Scientist: The target is a YciI family protein from Bacteroidota: MKEFMLLIRTQGDHLAELSPEQQQQHLKKVMTYMGGLMQSGKLNSAQPLDMEGVIISGAAGKLKDGPFNETKEVIAGYFLVQANSLEEAIQIAKENPVFEDGTGARIEVRPIKVMEGING

The starting design is a 68-residue minibinder: QKITEKEFIREAKKIFFHGIKKRYPDEIKTHDKDGNLVVYKENEDAPKLRRIVEGAARYLASLYFRSQ

Computed backbone of the complex, before any changes:
């Protein structure tokens, strides 16, 4: 199996327009989603990220910091998953409940680079 | 009256461990909803699995407490 990073990108509080009951159902769907990945051995890591952050940019001696974007899209969290192919990792990403109940969410799917002598 | 973040994470971890206990041949210690000690077996993979479950529980907590 190979590892894939799933970066969960949202526009602010993407659940804000859901009723409390809808938010609870969304939470249950996410719990089921993560639980299924763990039960099948496909979840290697998951972490939420705070909404606040800084981007450092520029070159040596000219570094600056500032907000990430003008659209207020942020990475809300990540999943590190095991899959046999990019196609499987994409399918795992498509199953994330964030696409069912929220709006404006995007998942960036990136294969973890295989390094000689580390992965085999 | 409101569930705290620590309590939420503890309960979420219990649910996740319960769902994957077939993958835990060694004991893992946790508490049920009534506070009773529940022991699941732990194996050589248990520290890794505990870290995965902790992260997932924190992810759920972040969604639950995002407006608080």

Where do they meet?

Colleague: Two binder helices lie against a target helix bearing Leu27, Val30, Met31, Met34, Gly35, Met38 and Gln39. The second also reaches the target's strand residues Gln47, Pro48 and Phe79, and the binder loop after it meets the target's Asp13. Every structure and binding effect here is computed, not measured. Each candidate carries swaps in the binder and is compared with the reference, the best design so far.

Scientist: The first candidate has p.Glu27Asp, at a loop position with no lasting target contact, and p.Ser62Asp, where a second-helix serine touches the target's Pro48. Predict the consequence for engagement.

Colleague: Probably no real change, so the reference stays. Asp27 remains off the interface and Asp62 still meets Pro48, though the binder's Phe8 loses the target's Leu27. Both positions seem to tolerate a small acid.

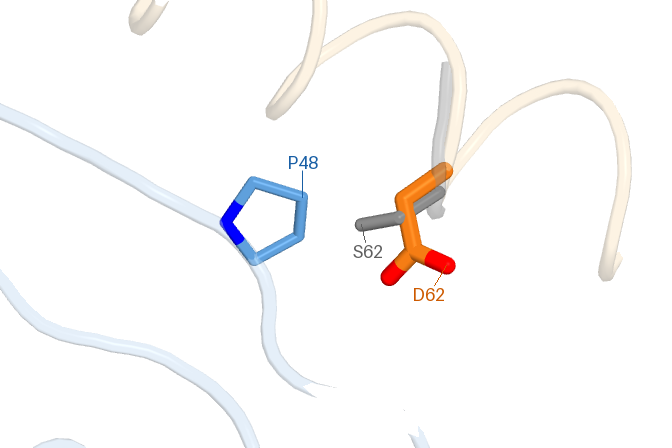
The swap p.Ser62Asp beside target Pro48, with the old side chain gray, the new one orange and target residues blue. Only one of the repeated predictions is pictured each time, with dashes for its possible hydrogen bonds; the text goes by what most predictions agree on, which may be fewer bonds.

Scientist: Second-helix Gly55 grazes the target's Ala46, Gln47 and Pro48. Binder loop residue Arg66 forms a salt bridge with Asp13, touches Leu15 and hydrogen-bonds to Gln23. What would you expect from p.Gly55Ile with p.Arg66Glu?

Colleague: Expect much weaker binding. Ile55 rests against Ala46, but Glu66 only brushes Asp13, and the salt bridge and hydrogen bond disappear. Facing an acid with another acid is plausibly costly, though the bulkier isoleucine may contribute.

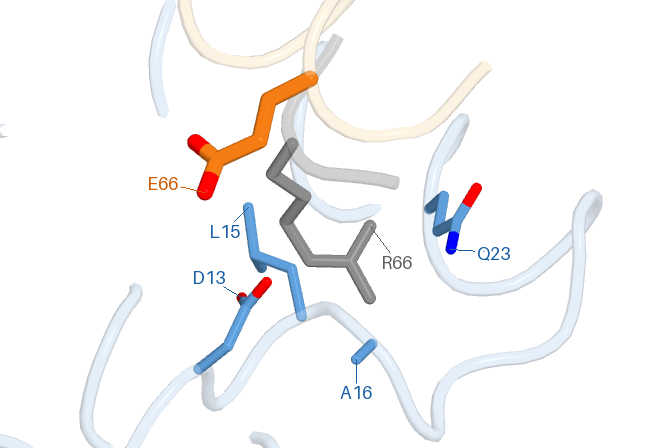
The swap p.Arg66Glu with target Asp13, Leu15, Ala16 and Gln23.

Scientist: On the second helix, Tyr59 contacts the target's Met34, Gln47, Pro48, Gly77 and Phe79, while Leu60 contacts Leu27, Val30, Met31 and Met34. True or false: p.Tyr59Phe with p.Leu60Ile weakens binding.

Colleague: False; predicted binding is about as good, and the reference stands. Both new residues keep the same partners. This largely nonpolar surface apparently does without the tyrosine hydroxyl and accepts an isomer of leucine.

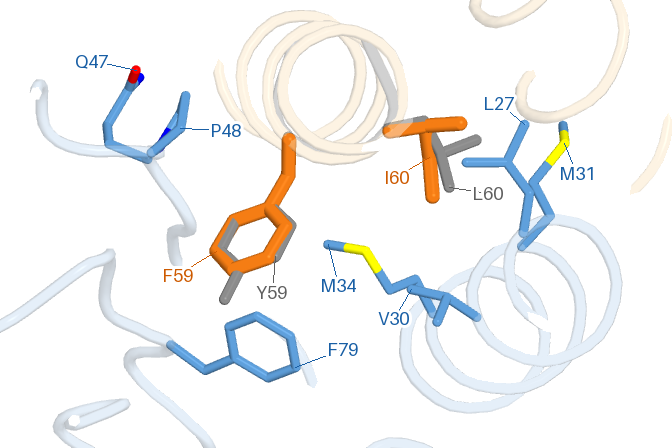
The swaps p.Tyr59Phe and p.Leu60Ile with target Leu27, Val30, Met31, Met34, Gln47, Pro48 and Phe79.

Scientist: First-helix Phe8 touches the target's Leu27, and second-helix Ala56 nestles against Met34 and Met38. Determine whether binding rises after p.Phe8Leu and p.Ala56Gln.

Colleague: No, it is predicted to fall sharply, and no reliable bound arrangement emerges. A long polar glutamine may not fit where alanine meets the methionines, but the lost ring could also matter.

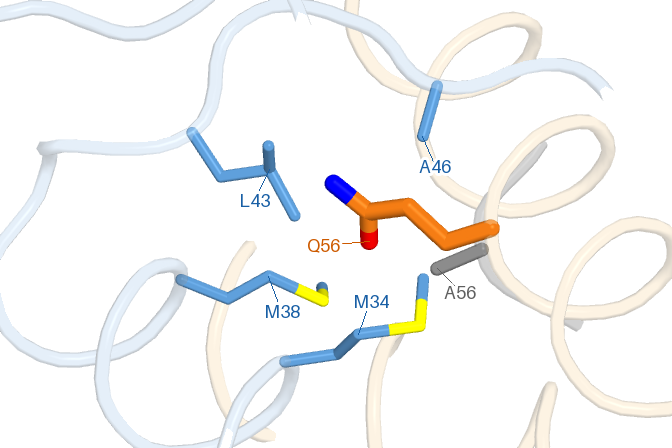
The swap p.Ala56Gln with target Met34, Met38, Leu43 and Ala46.

Scientist: Next, p.Phe8Asn replaces that ring beside the target's Leu27, and p.Arg66Leu replaces the arginine paired with Asp13. What happens to engagement?

Colleague: Probably far weaker engagement, again without a trustworthy placement. Leucine cannot form a salt bridge, and asparagine is a poor substitute for a hydrophobic ring. Either could be responsible.

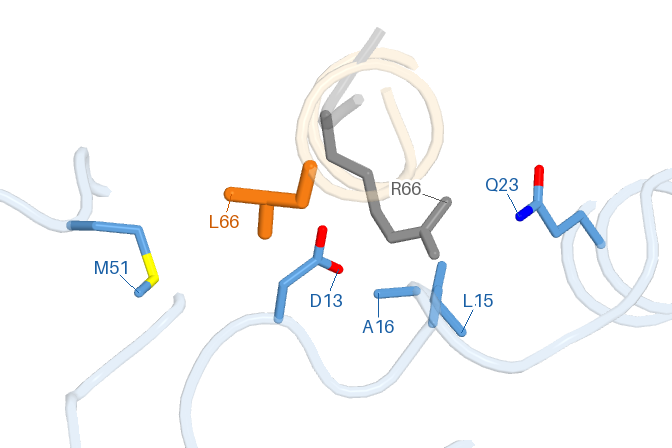
The swap p.Arg66Leu with target Asp13, Leu15, Ala16, Gln23 and Met51.

Scientist: First-helix Arg23 leans on the target's Gln39, while second-helix Pro47 has no persistent contact. What would you expect from p.Arg23Lys with p.Pro47Lys?

Colleague: Expect roughly unchanged binding, so the reference is kept. Neither lysine engages the target consistently, suggesting that the arginine's contact with Gln39 contributes little here.

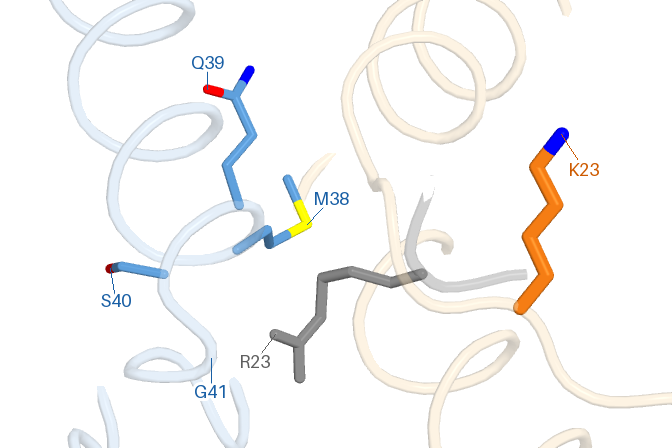
The swap p.Arg23Lys with target Met38, Gln39, Ser40 and Gly41.

Scientist: First-helix Gly19 just skims the target's Gln39, and second-helix Tyr64 lies against Leu27. True or false: with p.Gly19Phe and p.Tyr64Arg, the binder binds less well.

Colleague: False; it is predicted to bind better and becomes the reference. Phe19 settles over the target's Gly35, and Arg64 keeps Leu27. The binder's Lys22 gains Gln39, while its Ala56 loses Met38. Glycine leaves room on a helix surface that a ring can plausibly fill, though either swap could supply the gain.

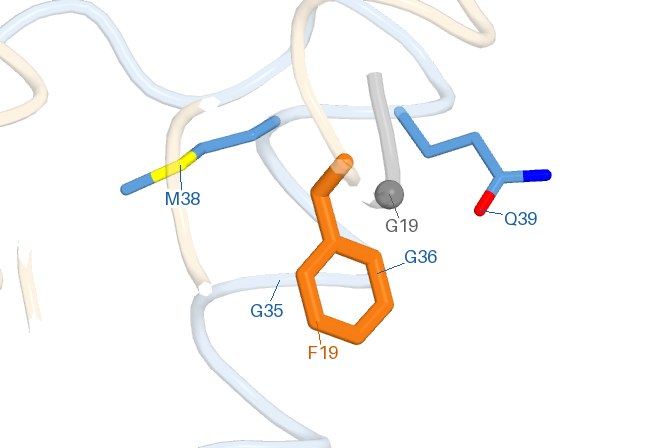
The swap p.Gly19Phe with target Gly35, Gly36, Met38 and Gln39.

Scientist: First-helix Ile15 touches the target's Met31, and second-helix Arg58 touches Pro48. Does binding rise after p.Ile15Glu and p.Arg58Asn?

Colleague: Yes, predicted binding rises greatly, and this becomes the reference, carrying Phe19 and Arg64 along. Glu15 and Asn58 keep the same partners, and the binder's Phe19 now also reaches Met38. The ring may be better seated, but the contacts hardly explain so large a gain.

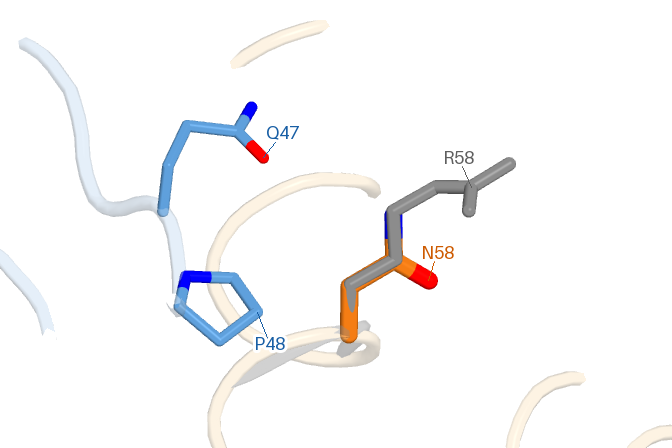
The swap p.Arg58Asn with target Gln47 and Pro48.

Scientist: First-helix Lys22 meets the target's Gln39, and Tyr59 spans from Met34 to the strands. Predict the consequence of p.Lys22Tyr with p.Tyr59Asn.

Colleague: Probably much weaker engagement. Tyr22 keeps Gln39, but Asn59 retains only Met34. The binder's Phe19 also loses Met38, and its Arg66 loses the hydrogen bond to Gln23. Asparagine seems too short and polar to bridge helix and strands.

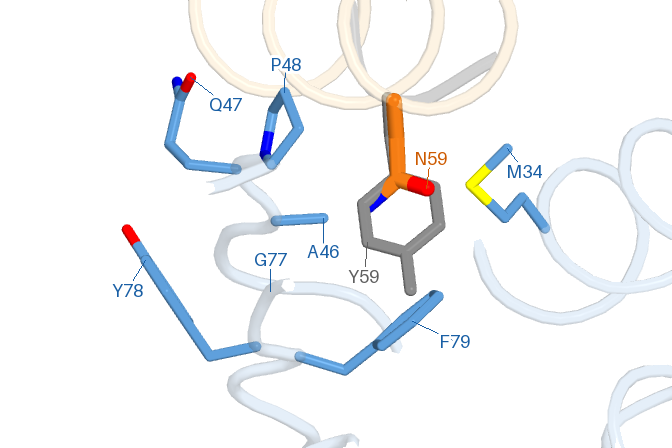
The swap p.Tyr59Asn with target Met34, Ala46, Gln47, Pro48, Gly77, Tyr78 and Phe79.

Scientist: First-helix Phe16 covers the target's Met31, Met34, Gly35 and Met38, and Leu60 covers the stretch from Leu27 to Met34. What would you expect from p.Phe16Met with p.Leu60Val?

Colleague: Much weaker binding, likely. Met16 loses Met34 and Gly35, and Val60 loses Val30 and Met34. New contacts elsewhere, including a hydrogen bond from the binder's Asn58 to Gln47, do not compensate. These slimmer or shorter side chains probably underfill the hydrophobic center.

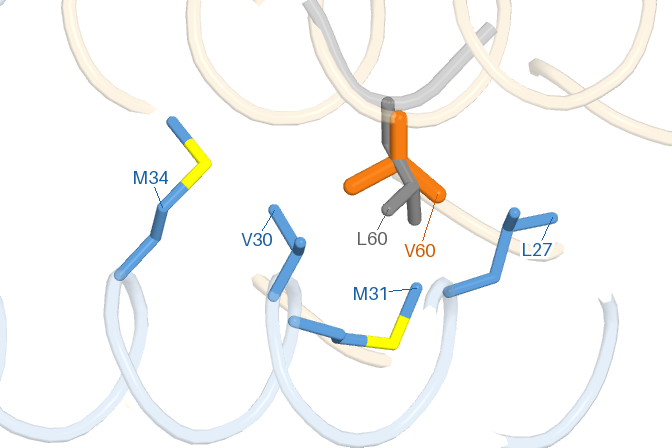
The swap p.Leu60Val with target Leu27, Val30, Met31 and Met34.

Scientist: The binder's Asn58 touches the target's Pro48, and its Arg64 touches Leu27. True or false: restoring the starting residues with p.Asn58Arg and p.Arg64Tyr weakens binding.

Colleague: True, predicted binding is far weaker. Both keep their partners, but the binder's Phe19 loses Met38 and its Arg66 loses Leu15 and Gln23, although its Ser67 now hydrogen-bonds to Gln23. So at least one of Asn58 and Arg64 matters, perhaps by influencing how the binder sits.

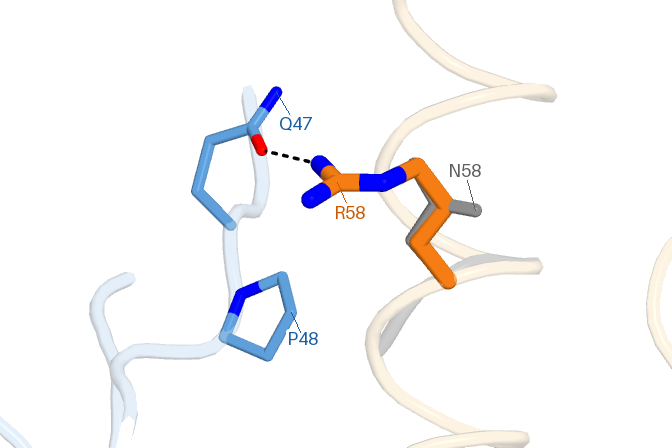
The swap p.Asn58Arg with target Gln47 and Pro48.

Scientist: The binder's Phe19 lies over the target's Gly35 and Met38, and its loop residue Tyr24 grazes Gly41. Determine whether binding rises after p.Phe19Leu and p.Tyr24Gln.

Colleague: No, it falls steeply in the prediction. Leu19 only skims Gly35 and Gln39, and Gln24 makes no lasting contact. The binder's Lys22 and Arg23 lose Gln39 and Gly41, respectively. Hydrophobicity alone may not replace a broad ring, though losing the tyrosine could contribute.

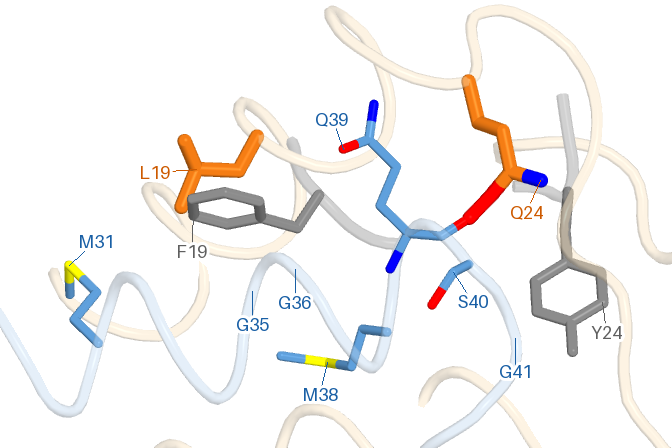
The swaps p.Phe19Leu and p.Tyr24Gln with target Met31, Gly35, Met38, Gln39 and Gly41.

Scientist: Now p.Phe19Ser replaces that same ring over Gly35 and Met38, and p.Arg23Thr replaces the arginine against the target's Gln39 and Gly41. Your prediction?

Colleague: Probably far weaker engagement. Thr23 hydrogen-bonds to the backbone of Gln39, but Ser19 scarcely reaches Gly35 and Gln39. The new bond apparently cannot make up for the lost packing.

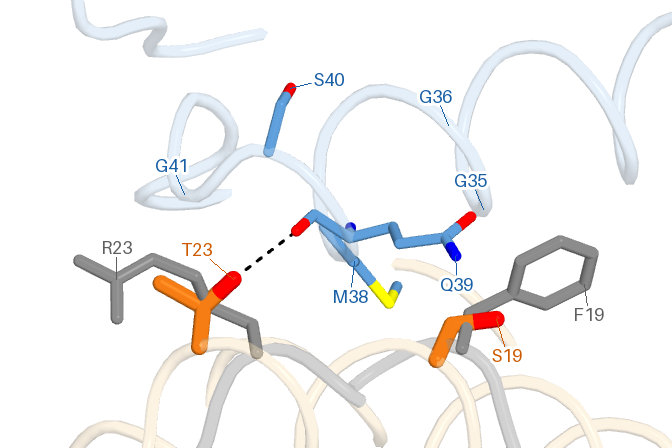
The swaps p.Arg23Thr and p.Phe19Ser with target Gly35, Met38, Gln39 and Gly41.

Scientist: Second-helix Val53 brushes the target's Met38, and Leu60 sits among Leu27, Val30, Met31 and Met34. What would you expect from p.Val53Thr with p.Leu60Phe?

Colleague: Expect much weaker binding, with the binder shifting position. Thr53 contacts Met38, but Phe60 holds only Leu27 and Met31. The binder's Phe16 and Phe19 both leave Gly35, with Phe19 moving onto Met31 and Thr32. A ring at 60 may be too bulky, although threonine could share the blame.

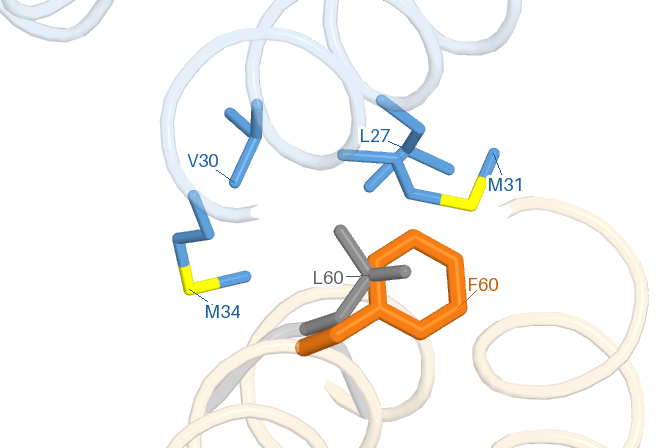
The swap p.Leu60Phe with target Leu27, Val30, Met31 and Met34.

Scientist: The binder's Phe19 covers Gly35 and Met38, and its Tyr59 reaches from Met34 to the target's strands. True or false: p.Phe19Thr with p.Tyr59Leu weakens binding.

Colleague: True, it is predicted to bind far less well. Thr19 keeps only Gly35, and Leu59 keeps Met34 and Phe79 but loses Gln47, Pro48 and Gly77. Both sites seem to suit a ring's reach, though this pair cannot apportion the loss.

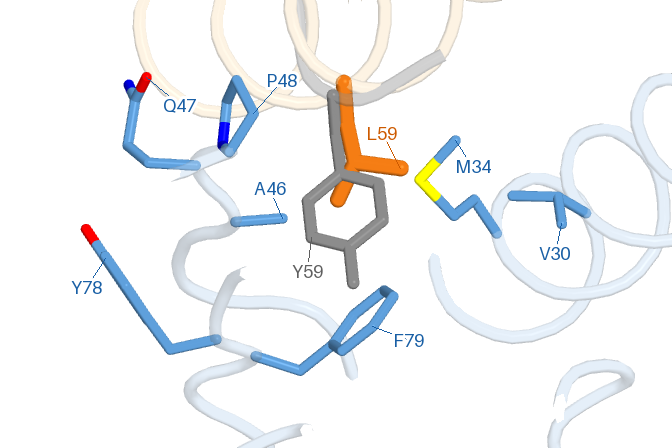
The swap p.Tyr59Leu with target Val30, Met34, Ala46, Gln47, Pro48, Tyr78 and Phe79.

Scientist: The binder's Arg23 contacts the target's Gln39 and Gly41, and its Tyr24 lightly meets Gly41. Does binding rise after p.Arg23Pro and p.Tyr24Ile?

Colleague: No, computed binding drops sharply. Both new residues touch Gln39, but the binder's Lys22 loses it, and its Phe19 trades Met38 for Thr32. Proline may distort the end of the first helix and displace the ring.

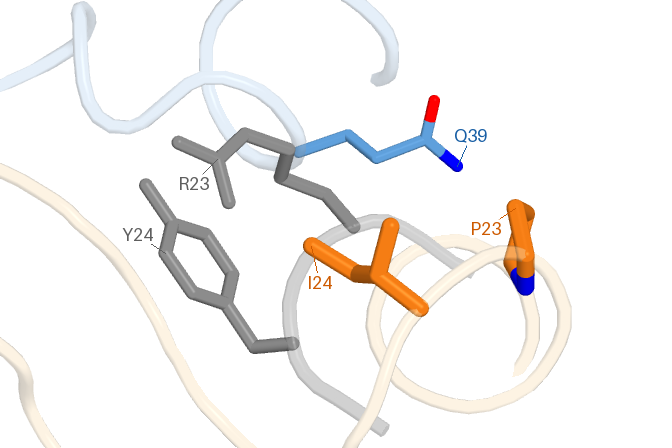
The swaps p.Arg23Pro and p.Tyr24Ile near target Gln39, with the old binder laid onto the new pose.

Scientist: The binder's Phe16 rests on the target's Met31, Met34, Gly35 and Met38, and its Ser62 on Pro48. Predict the consequence of p.Phe16Met with p.Ser62Asn.

Colleague: Probably much weaker engagement. Asn62 keeps Pro48, while Met16 again loses Met34 and Gly35. The binder's Tyr59 also loses Gly77, and its Arg66 loses Gln23. Both candidates with Met16 fare badly and position 62 earlier tolerates aspartate, so the missing ring is the likelier cause.

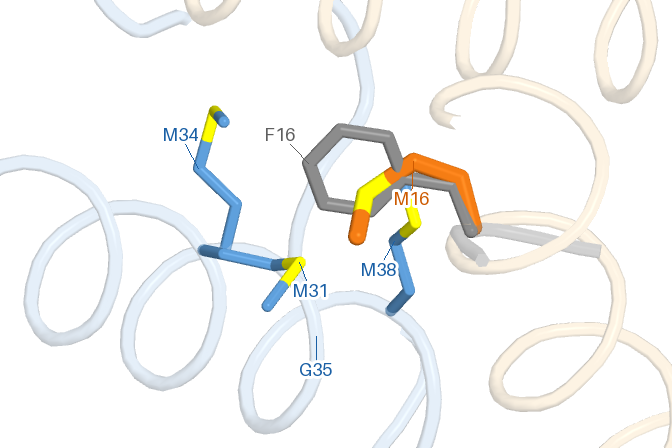
The swap p.Phe16Met with target Met31, Met34, Gly35 and Met38.

Scientist: Take Arg23, against the target's Gln39 and Gly41, and Leu60, against its helix from Leu27 to Met34. What would you expect from p.Arg23Val with p.Leu60Pro?

Colleague: Expect far weaker binding, with no dependable bound structure. Proline lacks the backbone hydrogen a helix needs, so it may disrupt the second helix at the heart of the interface. Valine's part is unresolved.

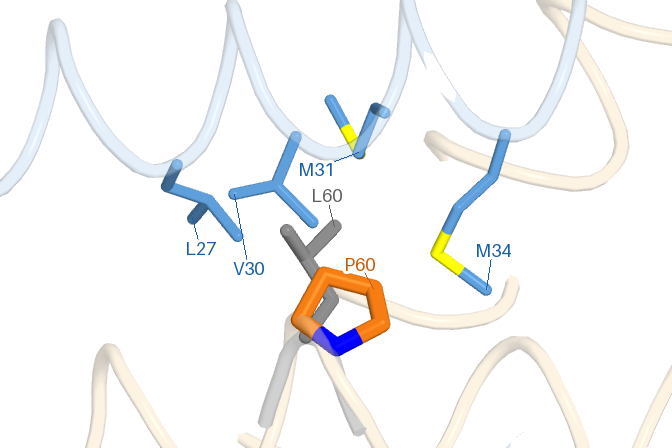
The swap p.Leu60Pro with target Leu27, Val30, Met31 and Met34.

Scientist: Which design is best overall?

Colleague: The reference carrying p.Ile15Glu, p.Gly19Phe, p.Arg58Asn and p.Tyr64Arg. It is predicted to bind far better than the start, with a confidently modelled interface.

Its sequence is: QKITEKEFIREAKKEFFHFIKKRYPDEIKTHDKDGNLVVYKENEDAPKLRRIVEGAANYLASLRFRSQ

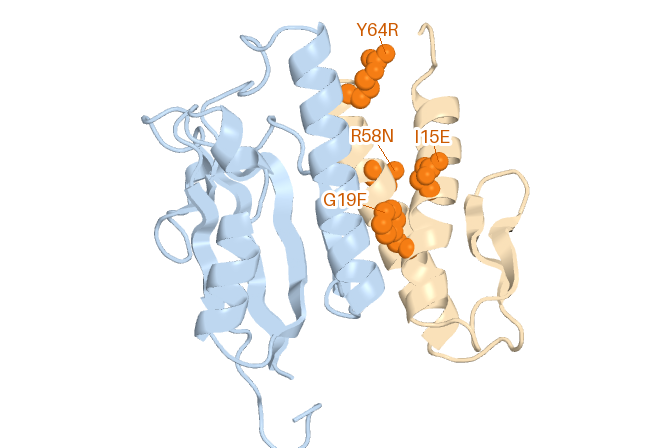
The whole final complex, with the target pale blue, the binder pale orange and side chains that differ from the start as orange spheres.

Scientist: So what does this target want from a binder?

Colleague: The predictions favor phenylalanines at binder positions 16 and 19, covering the target's Gly35 and nearby methionines, and tyrosine or phenylalanine at 59, bridging Met34 and the strands. They favor leucine or isoleucine at 60, a small residue at 56, and arginine at 66 facing the target's Asp13. The binder's Ile52 and Leu63 add hydrophobic contacts, but are never varied. Glu15, Asn58 and Arg64 are worth keeping, though their separate contributions are unknown.

Because the swaps come in pairs, the warnings are inferences too. The predictions argue against giving up those rings, changing the size of residue 60, putting proline at 23 or 60, and removing the positive charge at 66.